Researcher: The target is a histone acetyltransferase Rv0428c-like SH3 domain-containing protein from Microbacteriaceae, possibly just one domain of it: MSSAAAAAARFVTEAAIGTRVVVRRTIEGGVTDAVGYLRACGPVDCVVETKRGLVTIVLAEIVAAKEVPPPPAPRAPRHPFAD

The starting nanobody, numbered sequentially along its chain, is: EVQLLESGGGEVQPGGSLRLSCAASGFTFSSYAMSWYRQAPGKQREWVSTIFRGGITLYAESVKGRFTISRDNAKNTLYLQMSSLRAEDTAVYYCAKAKDKTLVDLDDLGSFYWGQGTLVTVKP

Predicted structure:
């Protein structure tokens, strides 16, 4: 794992729940991004709430991540999440 | 063929506890998020809790602190430990398997396979 990828995973594990993030991860044949709100992070993965639903991301597959600005116009969560 | 079989429902007094189980087969259990939903008579099916493949758990606000979702990947079994039960918890409880390994849309009931349900009745 590169030092940039390690730093991205650390950012995700240290960010406050509810932080809006973009997380880029490896997939078969390339990379993909998940943009949304960080809802949980465990020892090996995290969960990001995107407009399409909850996406599970394996921390070891993360190649980049950062906080992103608030979106235009509010999108209220349809499910009040705990933790 | 995906099969989900719930058990453990029954009648309980307010403040009581129950443990629900869901025996799963026909797929690689450890690779998918698993959820509990519930449906009271005449109401829409509502999300209760999800456990993701890595063990992360999320709960509906109405059950947080009272219900605990867990899984045993070696036994292909999903659990819901319910405590401090209230009349409002009376419902048929359904085990749900997300169709997609990584994307879980809690509002799209068609994105899940479902069990037949187990009835929980909390007597007034």
């Amino acid at each position: 794992m590169s030092s940039a990828a390690a730093a991205a995973a650390r950012f995700v594990t240290e960010a406050a729940i509810g932080t809006r993030v973009v997380v880029r991860r490896t997939i078969e044949g390339g990379v993909t991004d998940a943009v949304g709100y960080l809802r949980a992070c465990g020892p090996v993965d995290c969960v990001v709430e995107t407009k399409r639903g909850l996406v599970t991301i394996v921390l070891a597959e993360i190649v980049a991540a950062k906080e992103v600005p608030p979106p235009p116009a509010p999108r209220a969560p349809r499910h009040p999440f705990a933790d | 063929e995906v099969q989900l079989l719930e058990s453990g429902g029954g009648e309980v007094q307010p403040g009581g506890s129950l443990r629900l189980s869901c025996a799963a087969s026909g797929f690689t259990f450890s690779s998918y998020a698993m959820s509990w939903y519930r449906q009271a008579p005449g109401k829409q099916r509502e999300w209760v809790s999800t456990i993701f493949r890595g063990g992360i758990t999320l709960y509906a606000e109405s059950v947080k602190g009272r219900f605990t979702i867990s899984r045993d990947n070696a036994k292909n079994t999903l659990y819901l430990q319910m405590s401090s039960l209230r009349a409002e918890d009376t419902a048929v409880y359904y085990c749900a398997k997300a169709k997609d390994k990584t994307l879980v849309d809690l509002d799209d009931l068609g994105s899940f396979y479902w069990g037949q349900g187990t009835l929980v009745t909390v007597k007034p």

Modeller: Every structure and effect here is a prediction, with no binding measurements behind it.

Researcher: What does L103Y in the binder's CDR3 do?

Modeller: The predicted effect is positive, and this variant becomes the current lead. Leucine lies against target R52 and G53, whereas tyrosine lies against R52 and V55. Binder L58 also gains contact with target L54, although binder T102 loses its backbone hydrogen bond to target T56. The broad ring may cover this patch better.

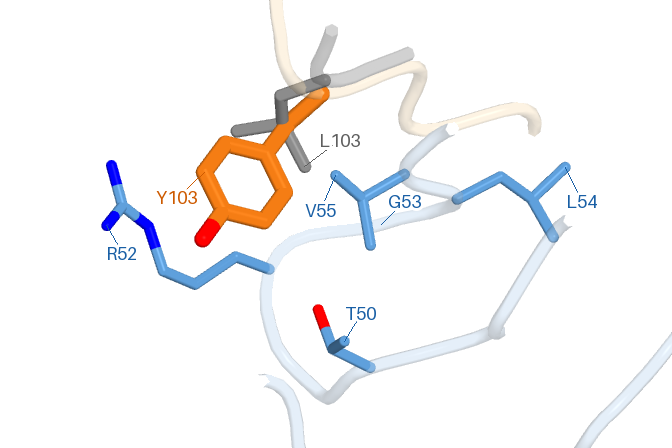
L103Y is shown with the old side chain in gray, the new one in orange, and target residues including R52, G53 and V55 in blue. Only one of the repeated predictions is pictured each time, with dashes for its possible hydrogen bonds; only those that persist from model to model count as bonds in the text.

Researcher: And valine at the same position, Y103V?

Modeller: That has a negative predicted effect. Valine meets target G53 instead of R52 and V55, and binder L58 loses target L54. It seems too short to span the surface that tyrosine covers.

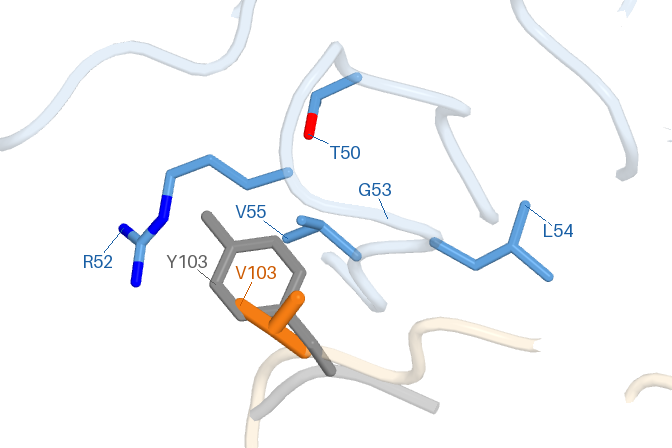
Y103V is shown beside target R52, G53 and V55.

Researcher: How does G54P in CDR2 fare?

Modeller: The predicted effect is negative. Glycine only grazes target D45, and proline merely brushes V44 and D45. Proline probably constrains the loop while adding little packing in return.

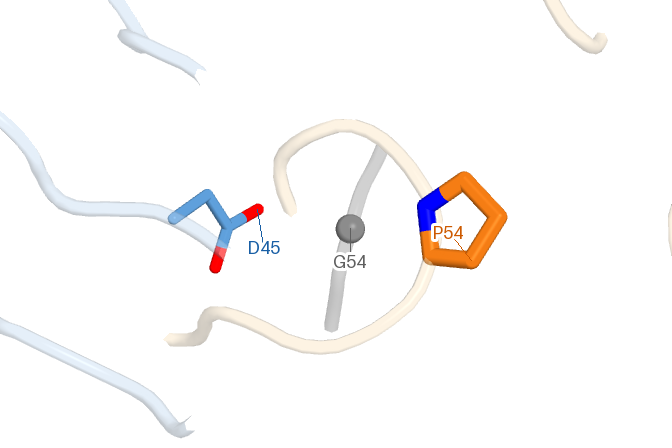
G54P appears with target D45.

Researcher: What about I56T in CDR2 together with Y103K in CDR3?

Modeller: Their combined predicted effect is negative. Isoleucine covers target A40, C41, G42, D45, C46 and V47. Threonine keeps the packing against A40, C41 and V47 and hydrogen-bonds to G42 and D45. Lysine only skims target R52, L54 and V55, giving up the ring's close fit. Elsewhere, binder F52, G54 and L58 gain interactions with target T56, D45 and A40, respectively. The lost packing may outweigh these gains, but this variant cannot separate the edits.

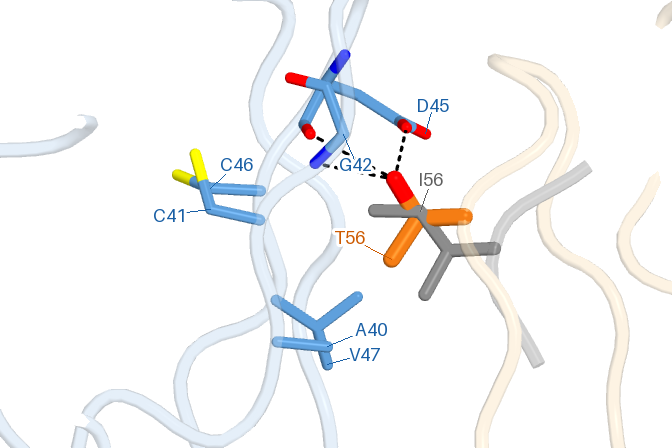
I56T is drawn among target A40, C41, G42, D45, C46 and V47.

Researcher: What happens with L58Y in CDR2?

Modeller: It comes out negative in the prediction. Both leucine and tyrosine rest against target R39 and L54, so the contacts do not explain the difference.

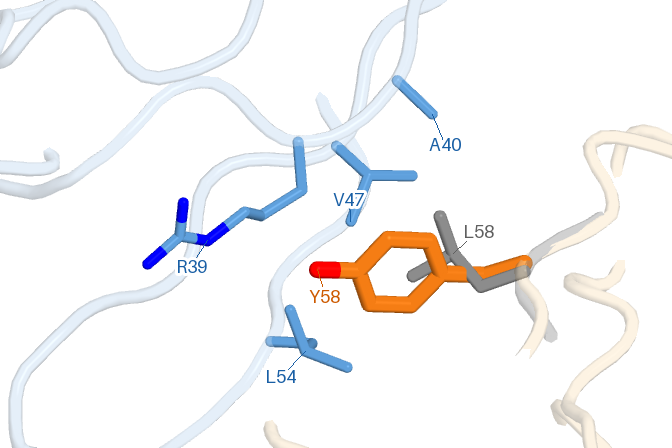
L58Y is shown near target R39 and L54.

Researcher: And F52I, also in CDR2?

Modeller: The predicted effect is strongly negative. Phenylalanine sits on target V47 and L54. Isoleucine keeps V47 but exchanges L54 for T56, and binder L58 also loses target L54. Since both side chains are hydrophobic, the ring's shape and reach likely matter.

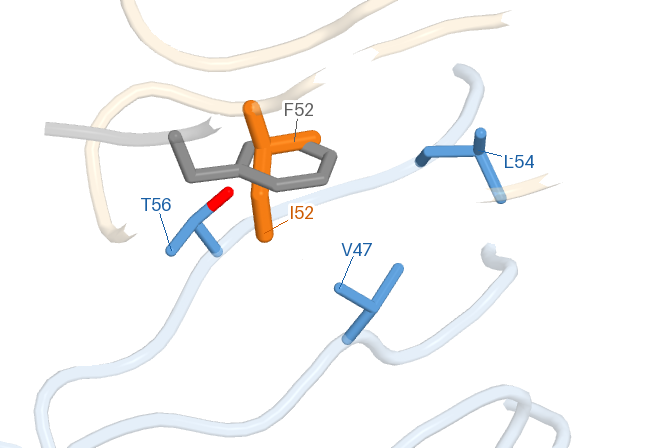
F52I appears with target V47, L54 and T56.

Researcher: How about pairing I56N in CDR2 with V104A in CDR3?

Modeller: The pair has a large negative predicted effect, and the binder cannot be placed reliably. In the current lead, I56 covers the target patch around A40 and V47, while V104 forms a backbone hydrogen bond with target L54. Both edits remove hydrophobic surface, but neither can be singled out.

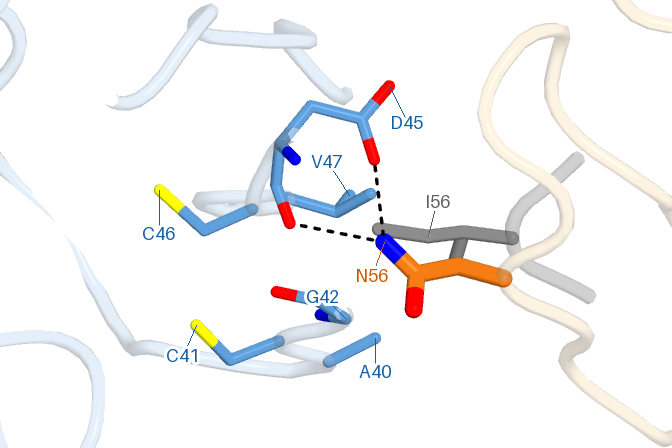
I56N is shown with target residues including A40, D45 and V47.

Researcher: What does arginine do in CDR3, as Y103R?

Modeller: Its predicted effect is negative. Arginine retains tyrosine's packing against target R52 and V55 and adds hydrogen bonds to T50 and the R52 backbone. Binder T102 regains its backbone bond to target T56, and binder D105 meets target G53. Placing a positive charge beside R52 may cost more than these additions bring.

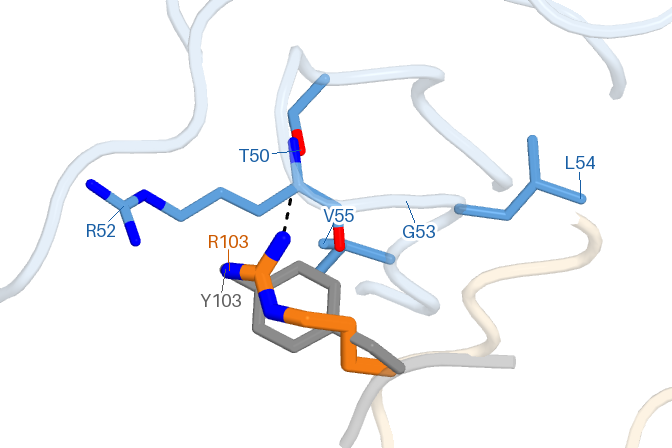
Y103R is drawn beside target T50, R52 and V55.

Researcher: And Y103K by itself?

Modeller: Here the predicted effect is strongly negative. Packing against target R52 and V55 gives way to a like charge near R52, suggesting repulsion, even though binder T102 recovers its backbone bond to target T56. The setback is smaller when I56T accompanies this edit, so threonine may partly compensate in that setting.

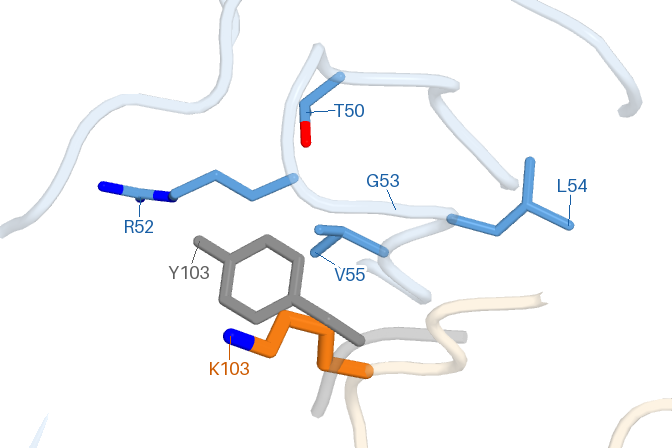
Y103K appears near target R52 and V55.

Researcher: What comes of combining F52I and L58V in CDR2?

Modeller: A strongly negative effect is predicted, with no dependable binding arrangement. The original residues both touch target L54, with F52 also reaching target V47 and L58 reaching target R39. F52I is already very damaging alone, so the contribution of L58V is unclear.

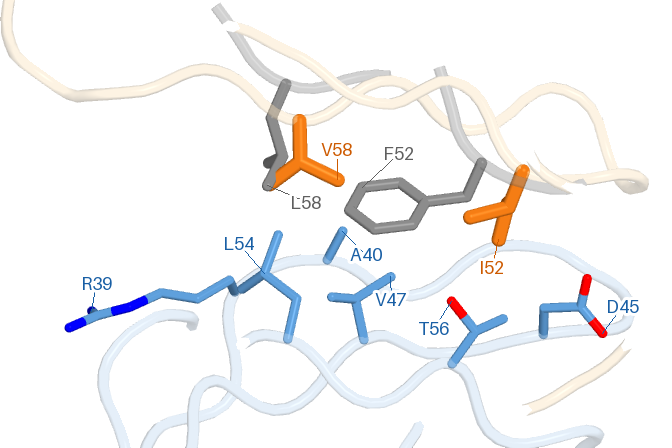
L58V and F52I are shown with target R39, V47 and L54.

Researcher: Suppose the aromatics are swapped, with F52Y in CDR2 and Y103F in CDR3?

Modeller: The predicted effect is again strongly negative. The binder's placement is too uncertain to say what replaces the old ring contacts with target V47, L54, R52 and V55. A hydroxyl might be unwelcome at binder position 52, or missed at 103, but neither edit is seen alone.

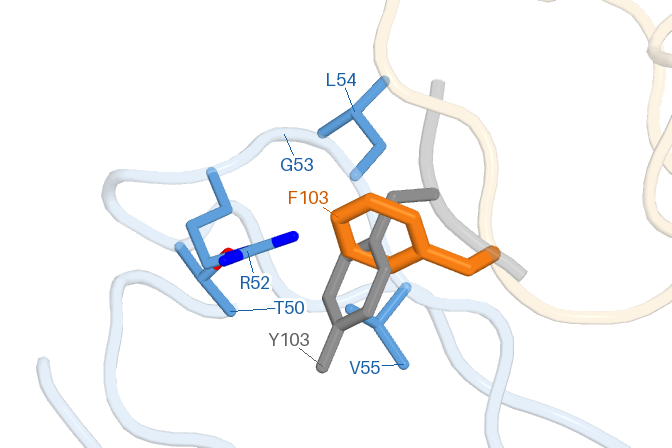
Y103F is drawn with target R52, G53 and V55.

Researcher: What about T102F in CDR3?

Modeller: The prediction is a negative effect. Threonine lightly brushes target R25, L54, V55 and T56, and phenylalanine makes only glancing contact with L54, V55 and T56. The larger side chain apparently finds nowhere to settle.

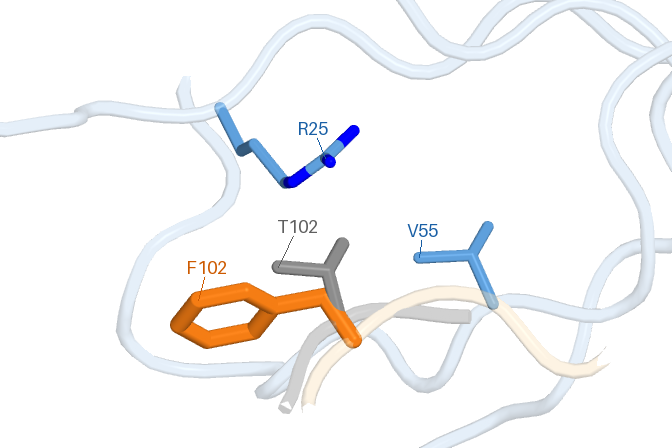
T102F is shown beside target R25 and V55.

Researcher: How do I56L in CDR2 and K101P in CDR3 do together?

Modeller: Their predicted effect is positive, and both join Y103 in the current lead. Leucine keeps isoleucine's contacts with target A40, C41, D45, C46 and V47, dropping G42. Neither lysine nor proline at binder position 101 touches the target consistently. Leucine could fit better or proline could steady CDR3, but the contacts do not reveal the source of the gain.

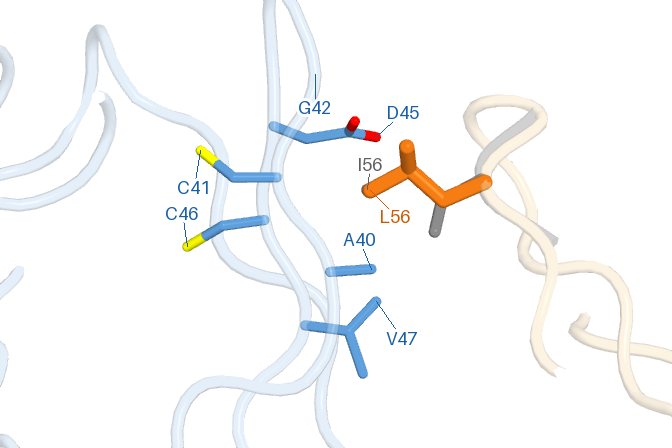
I56L appears among target A40, C41, G42, D45, C46 and V47.

Researcher: What does G54Y do in CDR2?

Modeller: It has a positive predicted effect and is carried into the current lead. Where glycine hardly reaches target D45, tyrosine lies against D45, T56 and V58. The ring plausibly covers strand surface that is otherwise unused.

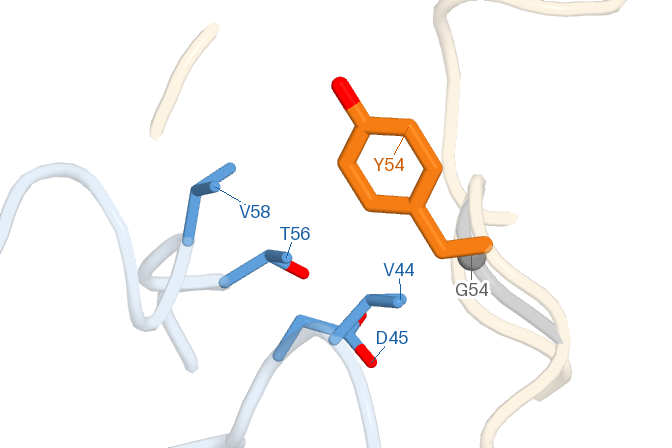
G54Y is shown with target V44, D45, T56 and V58.

Researcher: And V104P in CDR3?

Modeller: The predicted effect is strongly negative, leaving no trustworthy model of the complex. Valine's backbone hydrogen-bonds to that of target L54. Proline lacks an amide hydrogen and restricts backbone shape, either of which could disrupt this pairing.

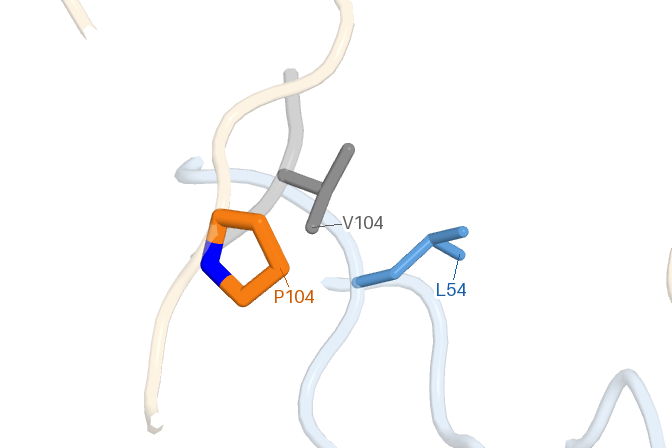
V104P is drawn next to target L54.

Researcher: What happens with Y54S in CDR2?

Modeller: Its predicted effect is negative, so tyrosine stays. Serine hydrogen-bonds to target D45 but gives up the ring's packing against D45, T56 and V58, while binder L56 loses target V47. A small polar contact seems a poor substitute for that coverage.

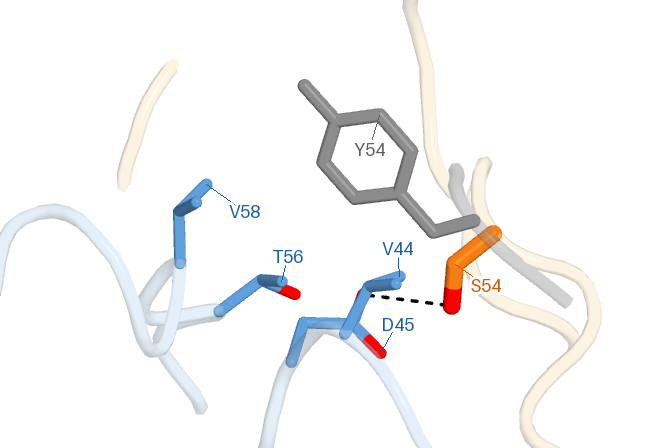
Y54S appears with target V44, D45, T56 and V58.

Researcher: Which design is best overall?

Modeller: The one carrying G54Y, I56L, K101P and L103Y is predicted to be far better than the start, with a confidently modelled interface: EVQLLESGGGEVQPGGSLRLSCAASGFTFSSYAMSWYRQAPGKQREWVSTIFRYGLTLYAESVKGRFTISRDNAKNTLYLQMSSLRAEDTAVYYCAKAKDPTYVDLDDLGSFYWGQGTLVTVKP

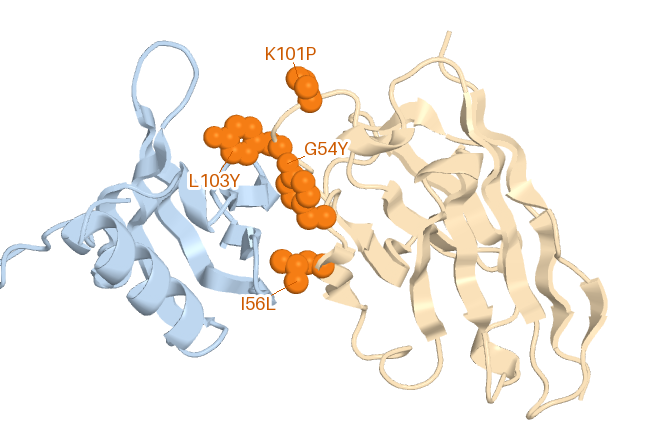
The whole final complex shows the target in pale blue and the binder in pale orange, with side chains that differ from the start as orange spheres.

Researcher: So what does this target want from a binder?

Modeller: The predictions favor aromatic and aliphatic packing across its strands and neighboring loops. In CDR2, that means phenylalanine at 52 against target V47 and L54, tyrosine at 54 over target D45, T56 and V58, and leucine at 58 against target R39 and L54. Leucine at 56 covers the target patch around A40 and V47, though its advantage is seen only together with proline at 101.

In CDR3, they favor tyrosine at 103 against target R52 and V55, and a residue at 104 whose backbone can pair with target L54. Binder L106 also rests on L54, but is never varied.

They argue against proline at binder positions 54 and 104, isoleucine at 52, valine or a positive charge at 103, and the bulkier rings tried at 58 and 102. They also caution against trading broad packing for extra hydrogen bonds.